Side-chain swaps in a nanobody against an MqsA family antitoxin

The starting design was a 113-residue nanobody with no reliably predicted way of sitting on its target, a bacterial type II toxin-antitoxin system antitoxin of the MqsA family. All structures and outcomes described here came from computation, not measurement, and real binding may differ.

Target sequence: MKCVICGGKLQNQKVTFVYDHDNEYFLVENVPAEVCAQCGEKTYNPEVTDRLMHLFRKKLRPEKTVEVPVFDFNNQALV

Starting nanobody sequence: DVQLVESGGGLVQPGGSLRLSCAASESFFFLFTMAWYRQGPGEQRELVAVISVQGGPKYADSVKGRFTISRDNAKNMVYLLMSNLRPEDTAVYYCNRLYSGPWGQGTQVTVSS

Folding the sequences together gives this model.
Amino acid sequence: MKCVICGGKLQNQKVTFVYDHDNEYFLVENVPAEVCAQCGEKTYNPEVTDRLMHLFRKKLRPEKTVEVPVFDFNNQALV
Amino acid sequence: DVQLVESGGGLVQPGGSLRLSCAASESFFFLFTMAWYRQGPGEQRELVAVISVQGGPKYADSVKGRFTISRDNAKNMVYLLMSNLRPEDTAVYYCNRLYSGPWGQGTQVTVSS
């Protein structure tokens, strides 16, 4: 099966899905995906997307948290 | 519960234009690549246009240059602007996440003189 965006080869991988919506950020690890080797587009079968949708809807308690550094683009150290 | 609702179809003369809309009851549907499909009478459903999360569109050759897919994540909408319509564009049009089911009712587009 070929990538619908660029026509590249798809590879089965486990990926980390980043939820970045409504100023909420969390990770879903070990998500089965087909990843385009050429452009990096990720696609998911319907069973996987349904499970992700269930998780997003229920706002389940996370198994762990991680610390993420935050930078401000206006910081003069970046100029 | 209906999760995606297609609208904007109708009867139009050849050369005409229509704008289809796709709304979702839950905004996180648009965290995925979205697509428009169509199914003509007695035909299999075919992919018409795809739009990635970052807004990169792709089109079937039969509609390239005539159709424009777009998305508005703030409004939780995906659109298909169809111009220079031809009789062979007559179909029921469906919106969904790429390669996902189940399908909604779609919106009928009929191009006839």

Residues are numbered sequentially along each chain, not by an antibody numbering scheme. Swaps were always made in the binder, on the best design so far, and CDR1, CDR2 and CDR3 are its antigen-binding loops.

The first design carried Ser27Leu in CDR1. Its predicted binding trailed that of the starting design. The swap replaced a small polar side chain with a larger, greasy one, but neither version settled on the target, so no contact could explain the decline. Ser27 stayed.

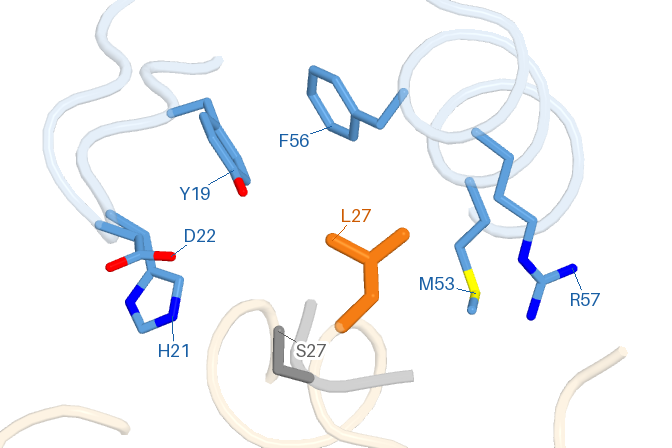
Ser27Leu near the target's Tyr19, His21 and Phe56, with the old side chain in gray, the new one in orange and target residues in blue. Throughout, dashed lines are the polar contacts of just the one model drawn; only those that persist from model to model count as bonds in the text.

The next design had Arg97Ser in CDR3. By the model's reckoning, it was about as good a binder as the starting design. A long, positively charged side chain was removed, but with the placement uncertain both before and after, this said little about what the position could offer. Arg97 was retained.

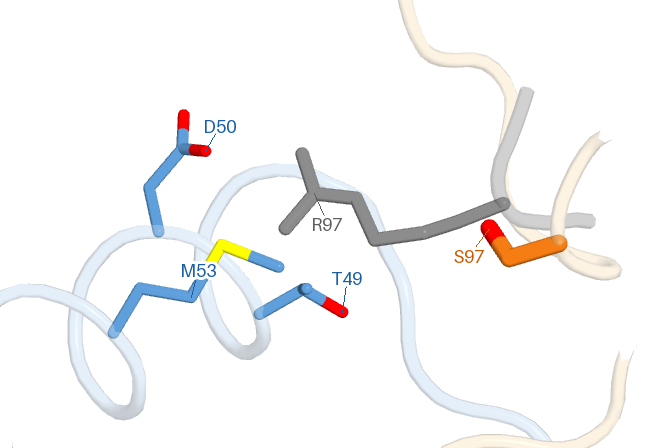
Arg97Ser with the target's Thr49, Asp50 and Met53.

Phe28Ile and Phe29Ser were then made together in CDR1. This binder was expected to hold the target about as avidly as the starting design. Trading neighboring aromatic rings for a branched aliphatic group and a small hydroxyl still left the nanobody without a definite position. Neither swap was kept.

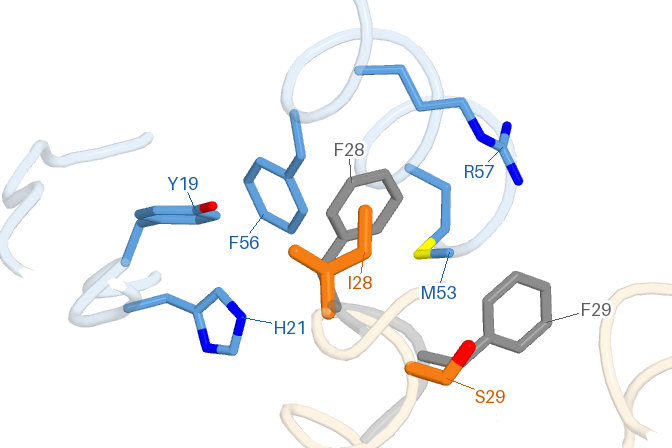
Phe28Ile and Phe29Ser with the target's Tyr19, Met53, Phe56 and Arg57.

Another CDR1 design combined Glu26Leu with Ser27Thr. Its predicted affinity decreased. The pair removed a negative charge and added a branch beside it, but there was again no trustworthy interface to inspect, and the two effects could not be separated. The starting design remained the best so far.

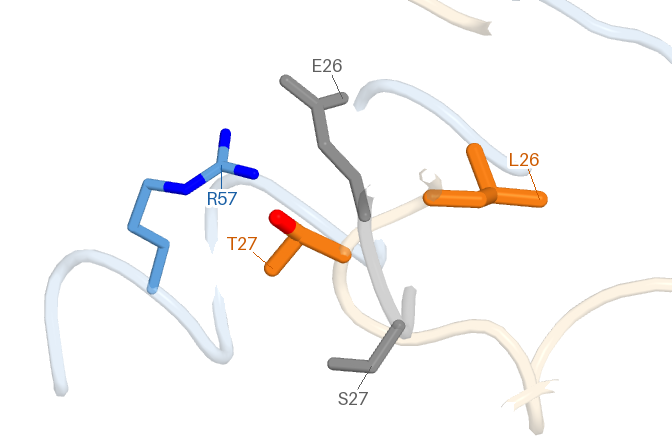
Glu26Leu and Ser27Thr near the target's Arg57, with the old binder laid onto the new pose.

Phe28Leu in CDR1 was next paired with Gly56Arg in CDR2. Predicted binding surpassed that of the starting design, and the nanobody now took up a defined position. Its Leu28 rested against the target's Tyr19, on a strand, and Phe56, on a helix. Its Arg56 formed a salt bridge with the target's Glu41, on another strand.

Both contacts made chemical sense. Leucine can fit closely against aromatic rings, while arginine brings reach and a positive charge that glycine lacks. Either swap, or both, could have settled the pose. They were carried forward together in the new best design so far.

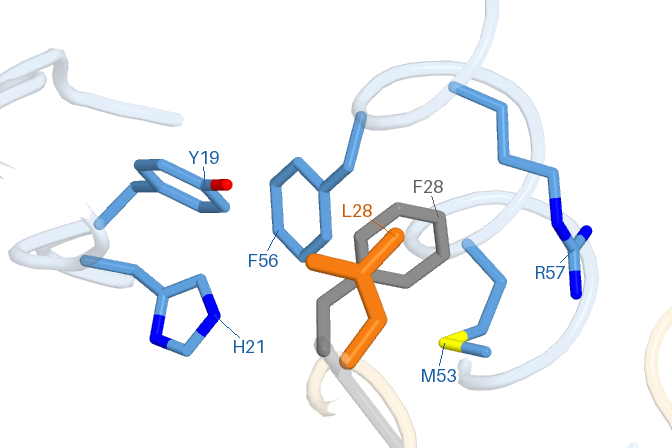
Phe28Leu with the target's Tyr19, Met53, Phe56 and Arg57.

Leu98Tyr followed in CDR3. The model rated this variant about as good a binder as the best design so far. Leu98 had lain against the target's Val4, and the longer tyrosine kept that contact while also reaching the target's Thr43. Elsewhere, the binder's Leu31 picked up the target's Phe17, while the binder's Lys58 lost touch with Val4. These gains and losses may have canceled, and Leu98 stayed.

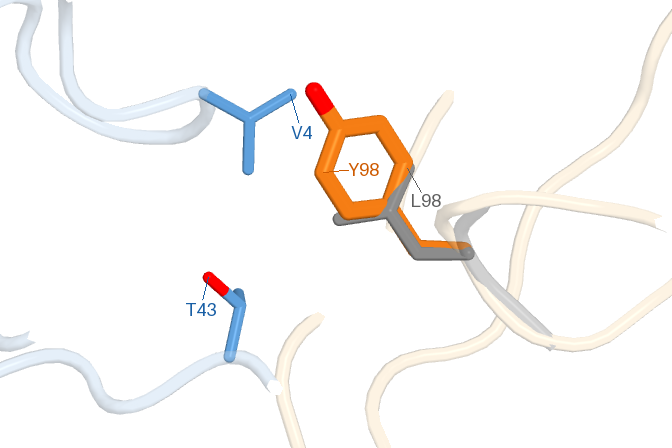
Leu98Tyr with the target's Val4 and Thr43.

The neighboring CDR3 residue was changed by Tyr99Gly. This binder was expected to hold the target less avidly than the best design so far. Tyr99 had only grazed the target's Val4 and Pro46, yet with glycine the pose became uncertain. Such light contacts hardly explained the result. The ring may have supported the loop's shape, or glycine may have made the backbone too mobile here. Tyr99 was retained.

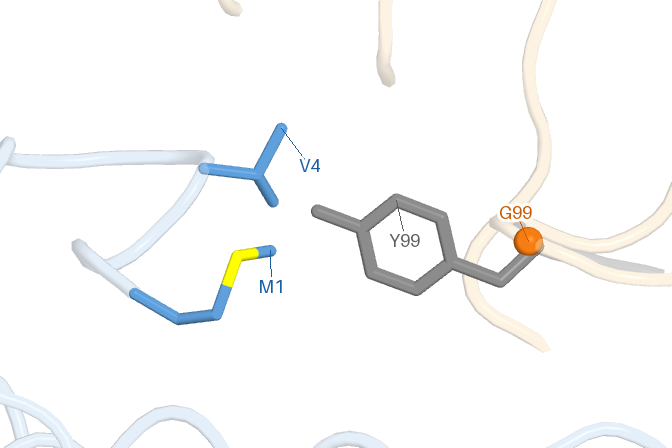
Tyr99Gly near the target's Met1 and Val4, with the variant laid onto the earlier design's pose.

Back in CDR1, a design carried Glu26Trp. Its predicted affinity fell sharply below that of the best design so far. The binder's Glu26 had formed a salt bridge with Arg57 on the target's helix, and with tryptophan there was no longer a dependable pose. A bulky, neutral ring cannot replace that charge pairing, so the lost bridge was a likely cause, though the added size may also have mattered. Glu26 stayed.

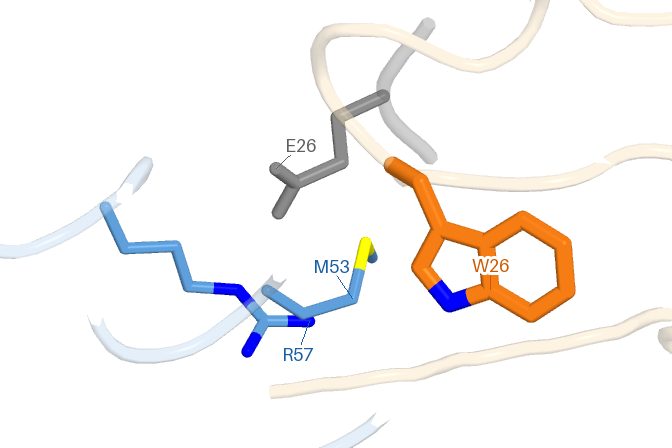
Glu26Trp near the target's Met53 and Arg57, with the variant laid onto the earlier design's pose.

Phe29Ile and Thr33Leu came together, both in CDR1. Modelled binding surpassed that of the best design so far. Phe29 had pressed against the target's Met53, which the smaller isoleucine only brushed. Thr33 had just reached the target's Glu41 and Lys42, whereas Leu33 nestled against the target's Ile5, Glu41 and Thr43.

Leucine is longer and less polar than threonine, and it can pack against the carbon portions of even polar side chains. A better fit at position 33 was thus a plausible source of the gain, although neither swap was tried alone. Both were carried forward.

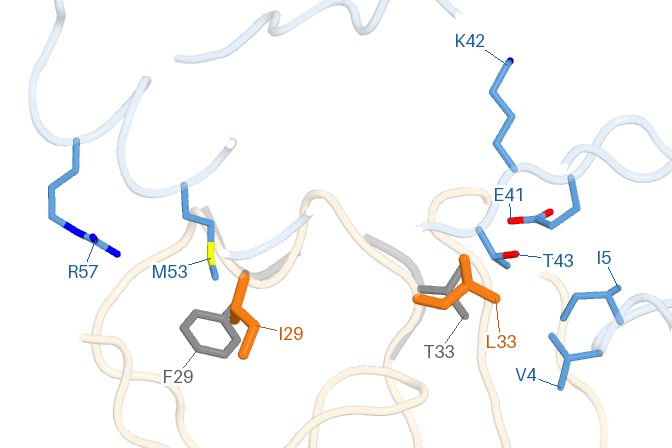
Phe29Ile and Thr33Leu with the target's Ile5, Glu41, Thr43 and Met53.

The next design had Phe32Gln, also in CDR1. By the model's reckoning, it was a much weaker binder than the best design so far. Phe32 had sat among the target's Phe17, Tyr44, Thr49, Leu52 and Met53, a mostly hydrophobic pocket where strand, loop and helix meet. With glutamine, the nanobody lost its defined placement. A flexible polar amide is a poor substitute for a flat, greasy ring in such surroundings, which suggested that Phe32 was an anchor. It was retained.

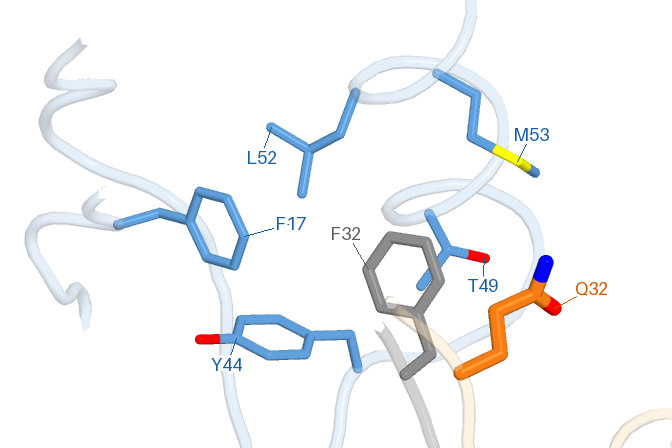
Phe32Gln with the target's Phe17, Tyr44, Thr49, Leu52 and Met53.

Leu98Tyr was then tried again, now alongside Ile29 and Leu33. This binder was expected to hold the target about as avidly as the best design so far. As before, leucine touched the target's Val4, and tyrosine added the target's Thr43. The repeat showed that a wider contact need not improve a prediction, perhaps because leucine already supplied the useful packing. Leu98 stayed.

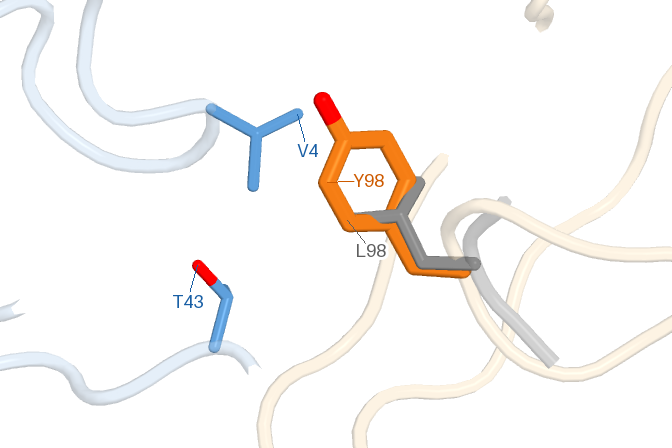
Leu98Tyr in the binder carrying Ile29 and Leu33, with the target's Val4 and Thr43.

Further along CDR3 came Ser100Gly. Predicted affinity increased over that of the best design so far. Ser100 had made only glancing contact with the target's Pro46, and glycine made no lasting contact at all, so the contacts did not explain the gain. Glycine permits backbone angles that other residues resist and may have let the loop relax. The swap was carried forward.

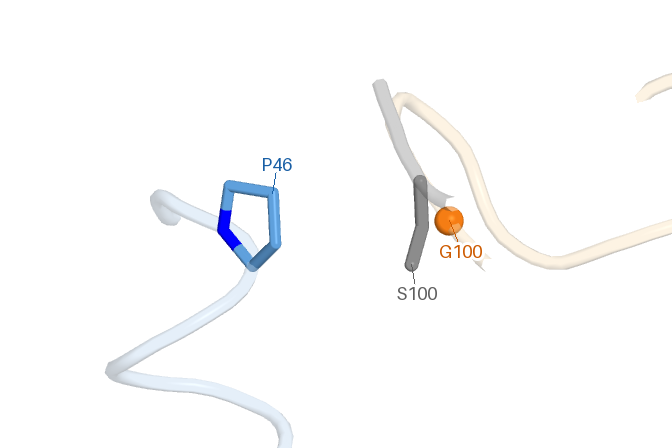
Ser100Gly with the target's Pro46.

Leu31Ile changed the shape of a CDR1 side chain without changing its size. Predicted binding trailed that of the best design so far. Both residues lay against the target's Phe17, Tyr19 and Phe56, but nearby the binder's Leu28 lost the target's Met53 as the binder's Ile29 settled against it. Isoleucine branches closer to the backbone than leucine does, and may have nudged the loop into a poorer fit. Leu31 was retained.

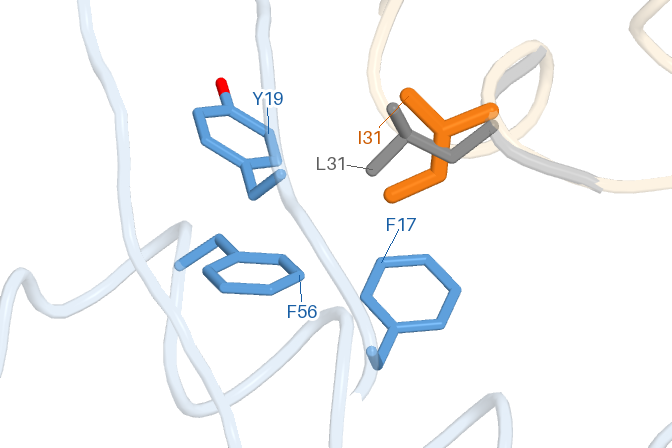
Leu31Ile with the target's Phe17, Tyr19 and Phe56.

In CDR2, the next design carried Pro57Thr. The model judged it a stronger binder than the best design so far. Proline had made no persistent contact, and threonine only skimmed the target's Ile5. The clearer changes were on either side: the binder's Arg56 gained a hydrogen bond to the backbone of the target's Cys39, and the binder's Lys58 came to rest on the target's Val4. Removing proline's rigid ring may have freed these neighbors to reach their partners. Thr57 was carried forward.

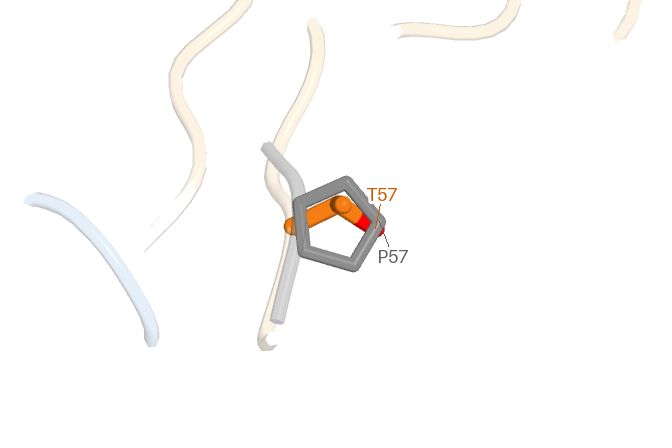
Pro57Thr, with no target residue close enough to be drawn.

Glu26His in CDR1 was then combined with Val53Thr in CDR2. This binder was expected to hold the target far less avidly than the best design so far. Histidine gave up the salt bridge to the target's Arg57 and found no steady partner, while the binder's position 53 had none before or after. The binder's Leu28 also lost the target's Met53, and its Arg56 lost the bond to Cys39.

New contacts, from the binder's Ser27 to the target's His21 and the binder's Arg97 to the target's Thr49, evidently did not compensate. The result agreed with a need for negative charge at position 26, but Val53Thr could have shared the blame. Neither swap was kept.

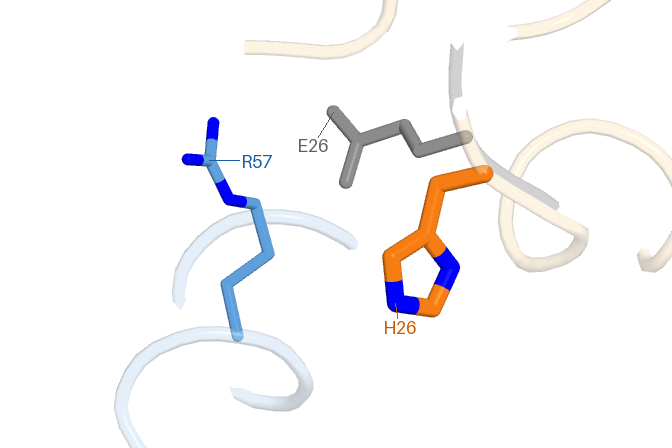
Glu26His with the target's Arg57.

Val53Thr was also paired with Leu98Tyr. Predicted affinity dropped far below that of the best design so far. The binder's Thr53 just touched the target's Glu41, and Tyr98 lay on the target's Val4 as leucine had. The binder's Val2, Ser27 and Tyr99 gained contacts with the target's Met53, His21 and Tyr44, respectively, but the bond from Arg56 to Cys39 disappeared again.

Because Leu98Tyr had twice been roughly neutral in earlier backgrounds, suspicion fell on Val53Thr. A hydroxyl in place of a methyl may have disturbed the packing of CDR2, though this swap was never tested alone. Both swaps were dropped.

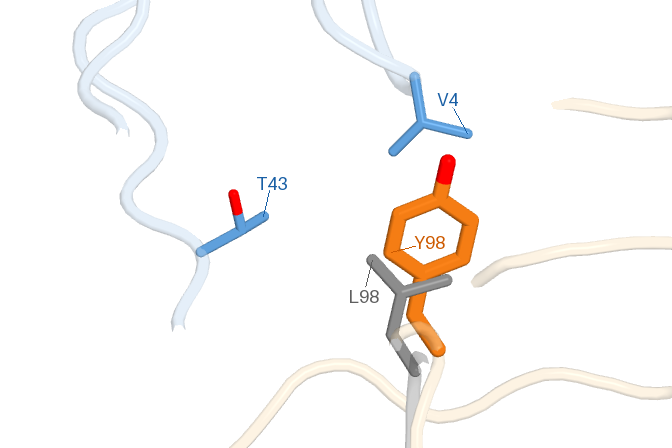
Leu98Tyr in the binder also carrying Val53Thr, with the target's Val4 and Thr43.

The best design overall was the one that added Pro57Thr to Phe28Leu, Phe29Ile, Thr33Leu, Gly56Arg and Ser100Gly. It was predicted to bind far better than the starting design, with moderate confidence in its interface.

Final nanobody sequence: DVQLVESGGGLVQPGGSLRLSCAASESLIFLFLMAWYRQGPGEQRELVAVISVQGRTKYADSVKGRFTISRDNAKNMVYLLMSNLRPEDTAVYYCNRLYGGPWGQGTQVTVSS

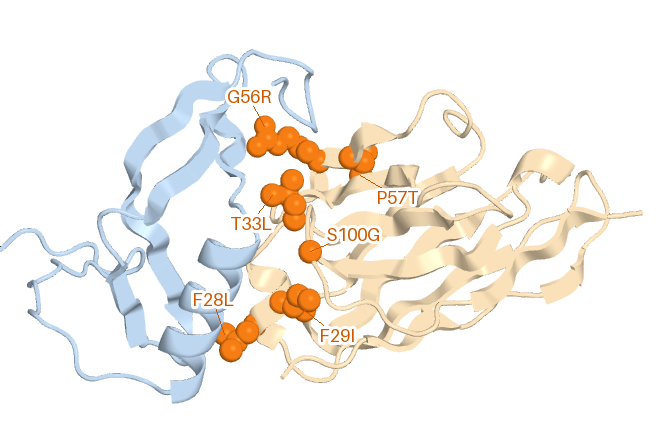
The whole final complex, with the target in pale blue, the binder in pale orange and side chains that differ from the start as orange spheres.

For this target, the predictions favored a hydrophobic CDR1 at the heart of the interface. The binder's Phe32 filled the pocket between the target's Phe17, Tyr44 and helix, while Leu28 and Leu31 covered the target's Tyr19 and Phe56. A second patch, around the target's Val4 and Ile5, took the binder's Leu33, Val50, Lys58 and Leu98. Around this packing, the favored design matched charges: the binder's Glu26 with the target's Arg57, its Arg56 with the target's Glu41, and its Arg97 with the target's Asp50. Arg56 also bonded to the target's Cys39 backbone, and Arg97 to the target's Thr49.

Within the binder's loops, the predictions preferred threonine to proline at 57 and glycine to serine at 100. They argued against losing the acid at 26, a polar amide at 32, isoleucine at 31, glycine at 99 and, less certainly, threonine at 53. Extra bulk at 98 brought no predicted benefit.